The surface we are looking at belongs to a DUF7668 domain-containing protein from Xanthomonadales. It takes in a helix bearing tyrosines, the neighbouring strands and some acidic loops, and the binder covering it is an antibody Fv.

Here is the target: MSDSSEEVAPSDEQQAVPLKWRPALAVAANAFAAGDFTLQGLAGVEPTSASTASQVREYLADYGATLVSLPEETWGSSVCIWSGHHWDVLVDLWTHEEGRSDLVMHAHVAQSDIVSVHAVYVP

And here is the starting design: VH: QVQLVQSGAEVKKPGASVKVSCKAFGYTFTKHVMHWVRQAPGQGLEWVGWINPNIGNANYAQKFQGRVTMTRDTSISTAYMELSRLRSDDTAVYYCARRDDDNRAIAIWGQGTMVTVSS VL: DIQMTQSPSSVSASVGDRVTIACRASESVSYLLNWYQQRPGKAPQLLIYAASNLFSGVPSRFSGSGSGTDFTLTINSLQPEDFATYYCQQKYGVPLTFGGGTKLEIK

Everything I say about binding, structures and outcomes alike, comes from computational prediction rather than measurement. Numbering runs sequentially along each chain. Binder residues are labelled heavy or light, and all others belong to the target. We compare each variant with the current lead, initially the starting design.

We begin with heavy V33→K/R99→V, and predicted binding goes down sharply. In the lead, the valine packs against target D102 and V122, while the arginine forms a salt bridge with D102. The variant cannot be placed reliably, so we can only infer that disturbing this pair is costly.

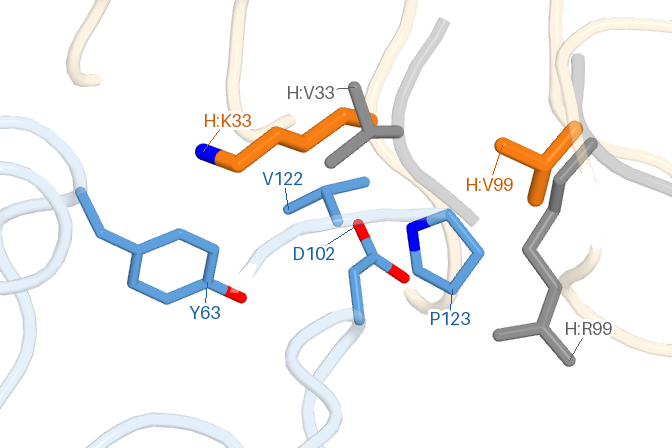
Heavy V33→K/R99→V beside target Y63, D102, V122 and P123, with old side chains gray, new ones orange and target residues blue. Only one of the repeated predictions is pictured each time, with dashes for its possible hydrogen bonds; the description keeps to bonds found in a majority of the models.

After heavy V33→K/N57→W, modelled binding deteriorates severely. The asparagine normally hydrogen-bonds to the backbone of target Y63, and again we have no trustworthy new structure. Both variants put a long, charged lysine in place of a compact valine, which makes it a suspect, though it is never tested alone.

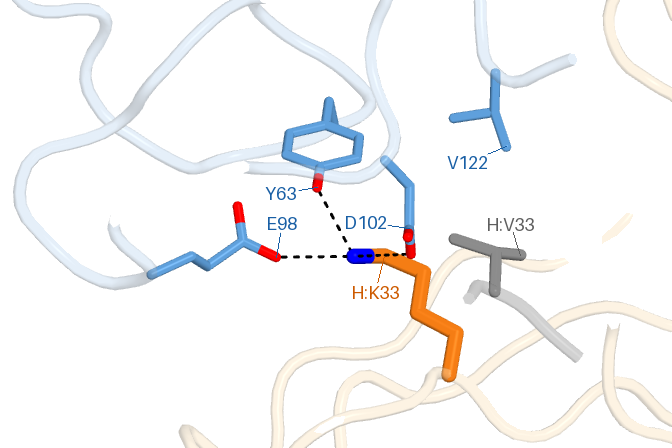
Heavy V33→K with target Y63, E98, D102 and V122.

Modelling suggests that with heavy N103→F/light Y92→F, the binder loses much of its affinity. The asparagine has no lasting contact, while the tyrosine rests against target Q55 and A119 and bonds to Q55 through its backbone. With no dependable pose, the contacts cannot tell us whether the added ring or the missing hydroxyl matters.

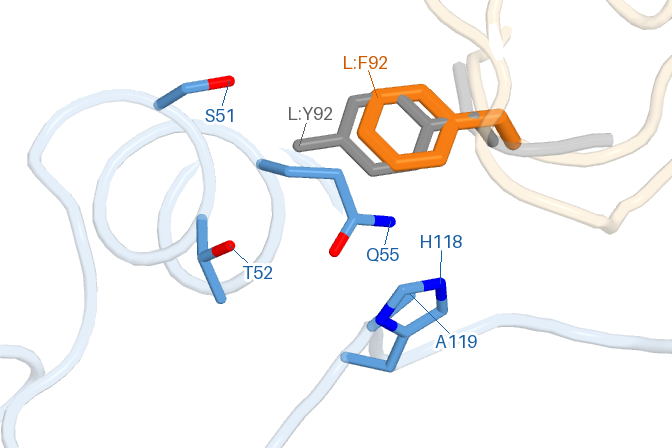
Light Y92→F with target Q55, H118 and A119.

Should we make heavy N54→K/I55→S, recognition is predicted to improve. The lysine lies against target E97 and E98, where asparagine reached only E98, and its charge plausibly suits those acids. The serine gives up isoleucine's contacts with that pair to meet G64 and bond to the Y63 backbone.

The whole binder shifts as well. Heavy K31 and W50 gain hydrogen bonds, to the E98 backbone and Y59 respectively, while heavy N52 and N57 rearrange theirs. We carry both substitutions forward in the new lead.

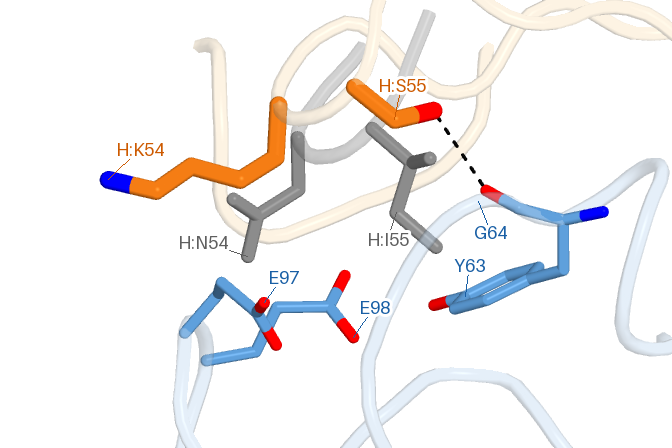
Heavy N54→K/I55→S with target Y63, G64, E97 and E98, the old binder laid onto the new pose.

With heavy R104→H/light V94→R, what happens to predicted binding is that it stays put. Histidine replaces a salt bridge to target D92 with a hydrogen bond, loses the bond to the S77 backbone, and adds packing against target L90 and V104. The new arginine keeps valine's contact with Y121 and bonds to Q55. Gains and losses may balance, and the lead stands.

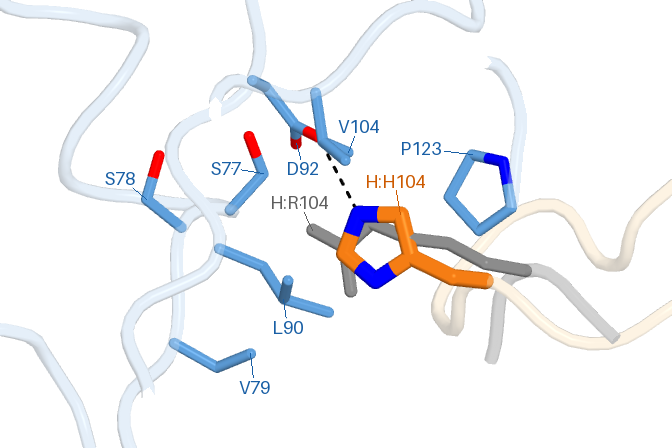
Heavy R104→H with target S77, L90, D92, V104 and P123.

Computed binding after heavy R99→K/light K91→R deteriorates. Both swaps conserve charge, and the salt bridge to target D102 and the backbone bond to Y121 survive. But light 91 stops packing against P123, and heavy N57 against D62. Side-chain shape seems to matter beyond charge.

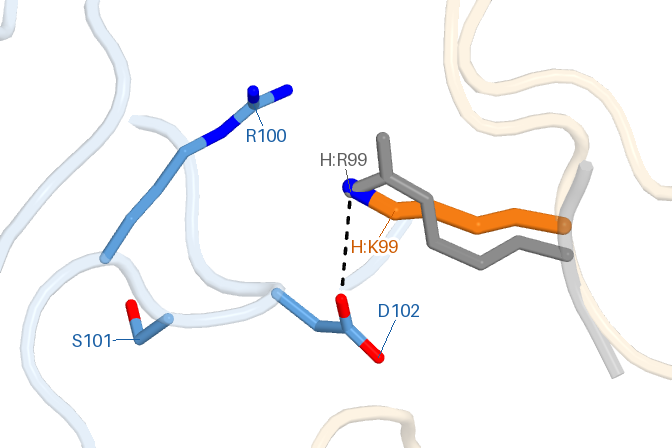
Heavy R99→K with target R100, S101 and D102.

The models suggest that upon heavy K54→L/light K91→Y, the binder gains affinity. Leucine keeps the contacts with target E97 and E98 and adds A65. Tyrosine, like the lysine before it, sits against P123 and bonds through its backbone to Y121, while heavy W50 now reaches D62. Uncharged side chains may fit these packing sites more comfortably, although we cannot divide the credit. This becomes the current lead.

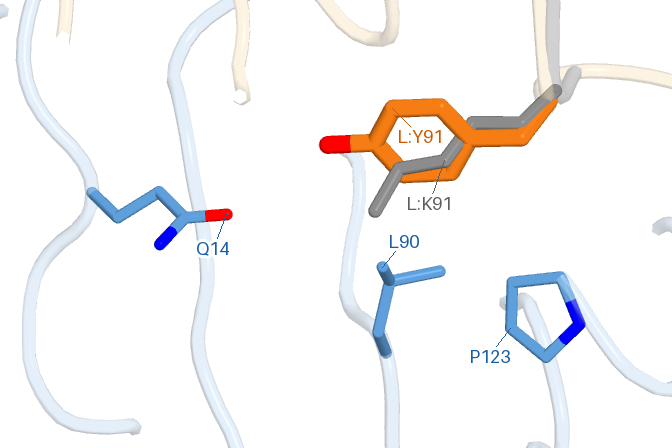
Light K91→Y with target Q14, L90 and P123.

Make heavy N57→L/light Y49→E, and recognition is expected to deteriorate badly. Leucine still touches target D62, but cannot reproduce asparagine's hydrogen bonds to the backbone of A61 and D62. The glutamate, replacing a framework tyrosine with no stable contact, only grazes Q14. Covering polar backbone with a greasy group could be costly, as could adding an acid near an acidic target.

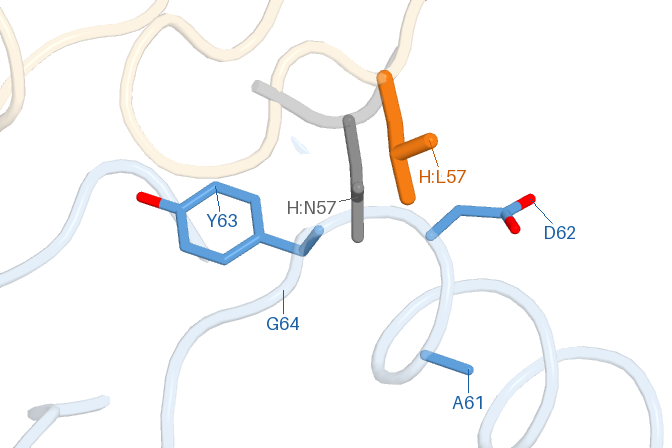
Heavy N57→L with target A61, D62, Y63 and G64.

With light Y91→E/V94→T, predicted binding goes down. Glutamate stays against target P123 but loses the backbone bond to Y121, and threonine hardly reaches Y59 and Y121, the rings that valine packs against. Light Y92 also loses its bond to H108. I read this as a patch poorly suited to an acid, a small polar group, or both.

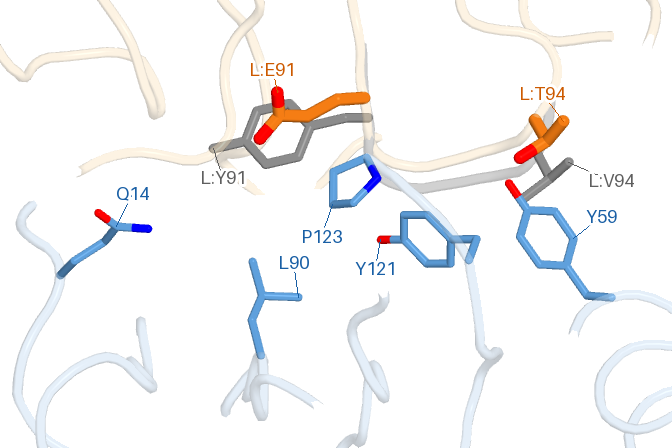
Light Y91→E/V94→T with target Y59, Y121 and P123.

After heavy T30→K/S55→P, modelled binding remains comparable. Either residue at heavy 30 merely brushes target E98. Proline keeps serine's contact with G64 without its bond to the Y63 backbone, so that bond appears dispensable. We keep the current lead.

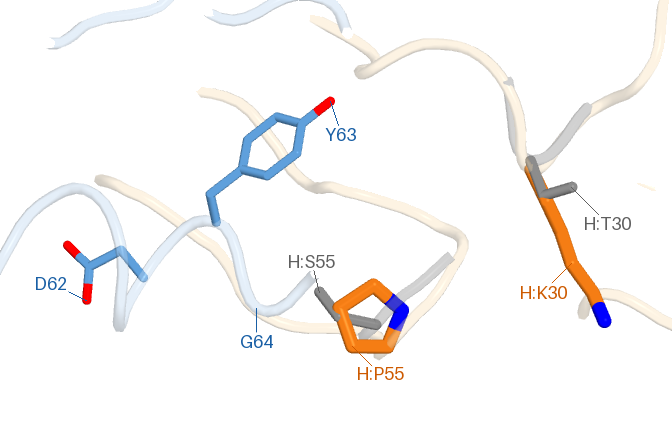
Heavy T30→K/S55→P with target D62, Y63 and G64.

For heavy N57→H/N59→L, modelling suggests the binder retains its affinity. Histidine preserves the bond to the target A61 backbone and lies against D62 and G64. Leucine trades a hydrogen bond to D62 for packing against Y59. These look like even exchanges, and neither is carried forward.

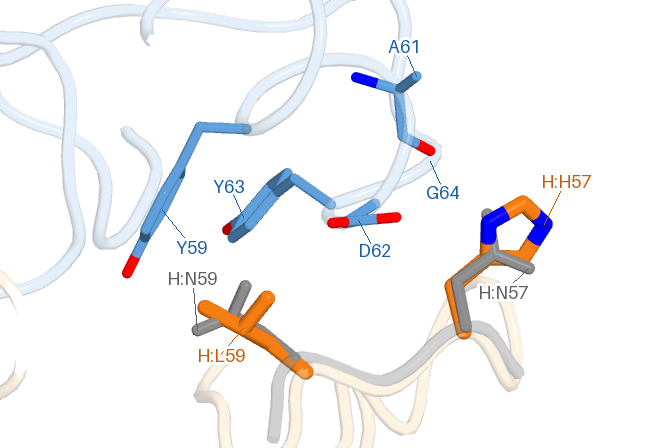
Heavy N57→H/N59→L with target Y59, A61, D62 and G64.

Should we introduce heavy W50→R/light A50→S, predicted recognition deteriorates. Tryptophan spreads across target Y59, D62, Y63 and V122, whereas arginine keeps only the hydrogen bond to Y59. Serine adds a bond to Q14, which alanine simply touches. Losing the broad aromatic face is the likelier cause, especially as heavy V33 and light V94 lose packing too.

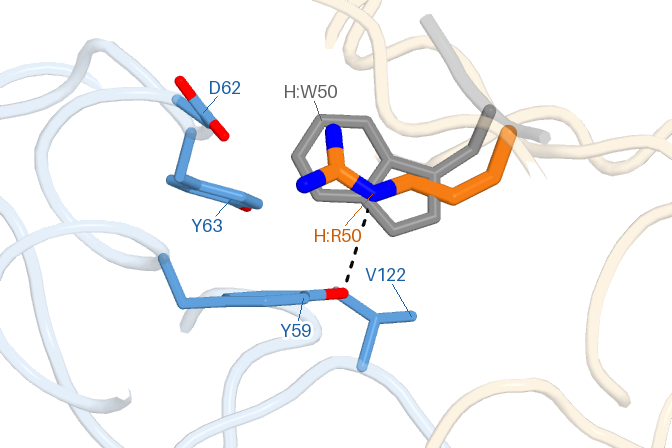
Heavy W50→R with target Y59, D62, Y63 and V122.

What happens with light Y91→T/L96→R is that computed binding holds level. Threonine keeps tyrosine's contacts with target Y121 and P123, so a ring may not be essential there. Arginine exchanges leucine's packing against P123 for bonds to the backbone of V122 and P123, perhaps offsetting contacts lost elsewhere at D62 and Y121. The lead is unchanged.

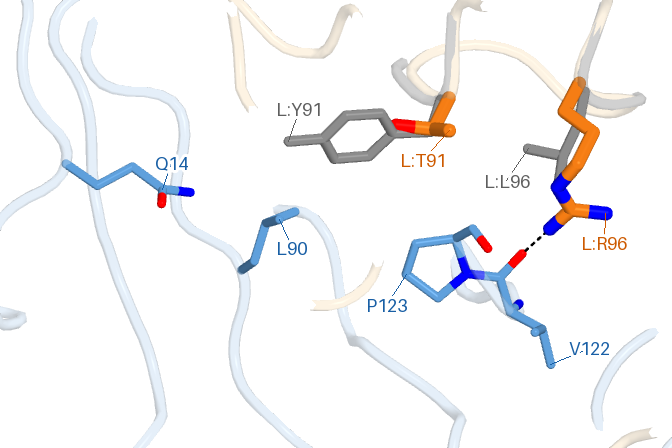
Light Y91→T/L96→R with target Q14, L90, V122 and P123.

Predicted binding after heavy W50→Y/L54→N remains much the same. Tyrosine still bonds to target Y59 and covers Y59, Y63 and V122, which supports the idea that an aromatic ring is what counts. Asparagine touches only E98, giving up A65 and E97, so leucine's extra packing seems optional in this pairing. We stay with the lead.

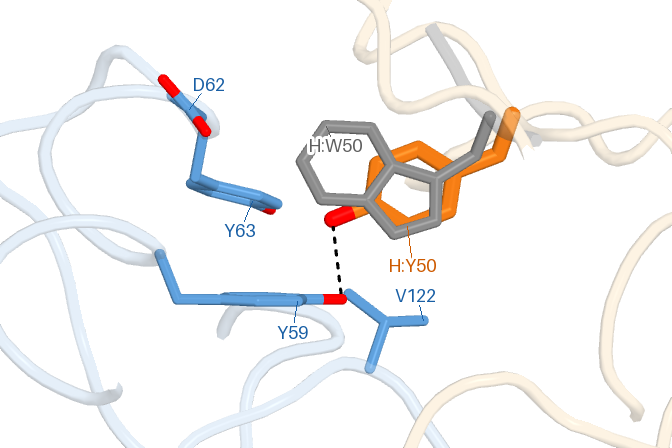
Heavy W50→Y with target Y59, D62, Y63 and V122.

The modelling indicates that upon heavy R99→S/light L96→I, the binder loses a great deal of affinity. Serine cannot form arginine's salt bridge to target D102, and isoleucine lets go of P123. The binder shifts, and heavy H32 loses its hold on D102 as well. The salt bridge may anchor the arrangement, though the light substitution could share the blame.

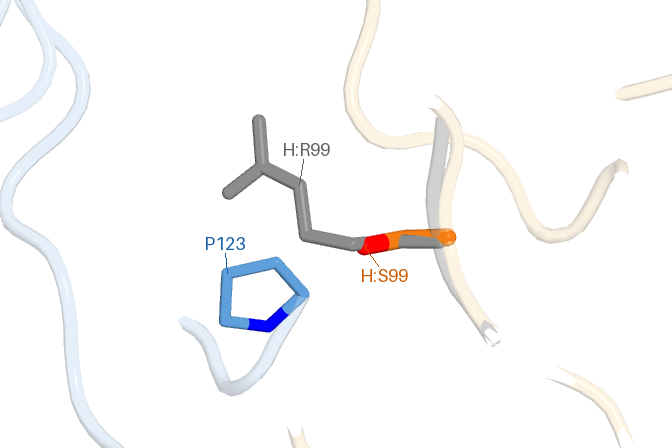
Heavy R99→S with target P123, the old binder laid onto the new pose.

If we make light S30→L/S52→I, recognition is expected to worsen. Leucine replaces a hydrogen bond to target D88 with plain packing, and isoleucine presses against D12 and E13, where serine only skims D12. Both put hydrocarbon against acidic residues that probably prefer water or a polar partner. Light L32 also loses contact with L90.

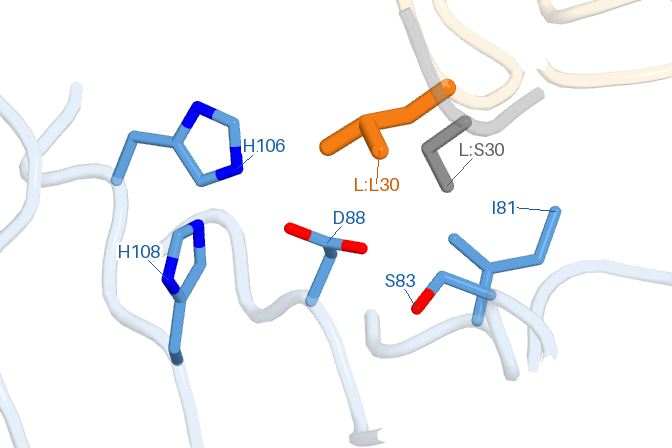
Light S30→L with target I81, S83, D88, H106 and H108.

With heavy N57→S/D101→S, predicted binding stays where it is. Serine at heavy 57 touches target D62 without asparagine's bonds to the backbone, heavy 101 remains at the fringe of R100, and heavy K31 gains a bond to the R100 backbone. So the missing bonds alone probably do not explain the earlier drop with leucine at heavy 57. The lead stands.

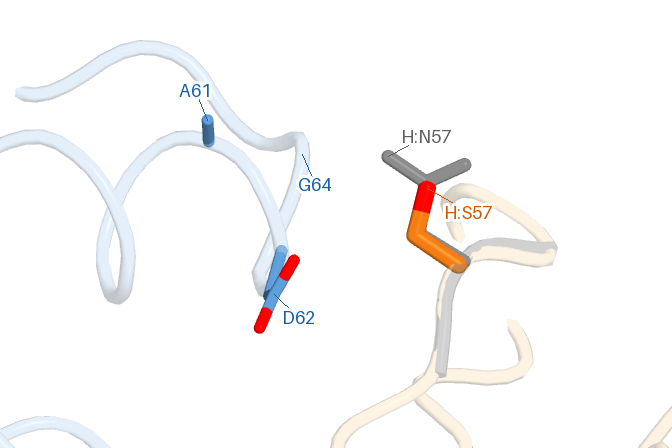
Heavy N57→S with target A61, D62 and G64.

The best design overall therefore carries heavy N54→L/I55→S and light K91→Y. It is predicted to bind far better than the start, with a confidently modelled interface.

Here is its sequence: VH: QVQLVQSGAEVKKPGASVKVSCKAFGYTFTKHVMHWVRQAPGQGLEWVGWINPLSGNANYAQKFQGRVTMTRDTSISTAYMELSRLRSDDTAVYYCARRDDDNRAIAIWGQGTMVTVSS VL: DIQMTQSPSSVSASVGDRVTIACRASESVSYLLNWYQQRPGKAPQLLIYAASNLFSGVPSRFSGSGSGTDFTLTINSLQPEDFATYYCQQYYGVPLTFGGGTKLEIK

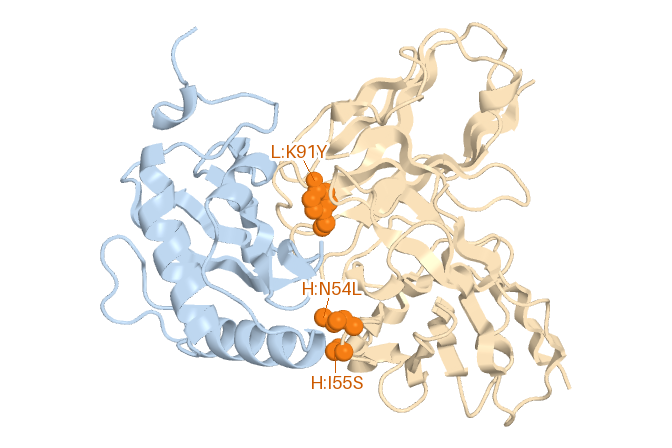
The whole final complex, with the target pale blue, the binder pale orange and side chains that differ from the start as orange spheres.

So what does this target want? Bearing in mind that the substitutions come in pairs, the predictions favor arginine at heavy 99 against target D102, supported by heavy H32 and a compact valine at heavy 33. They favor an aromatic ring at heavy 50 over Y59, Y63 and V122. Along the end of that helix, they favor leucine at heavy 54, a small residue at heavy 55 and a polar one at heavy 57, while heavy 104 offers D92 a charged or hydrogen-bonding partner.

On the light side, they favor an uncharged residue at light 91 against P123, with light Y92 and V94 engaging Y121 and its neighbours, and a small hydrogen-bond donor at light 30 facing D88. What they suggest avoiding is a positive charge at heavy 33 or 50, replacement of heavy R99, an acid at light 49 or 91, and greasy side chains at heavy 57 or light 30 and 52, where the target presents backbone and carboxylates.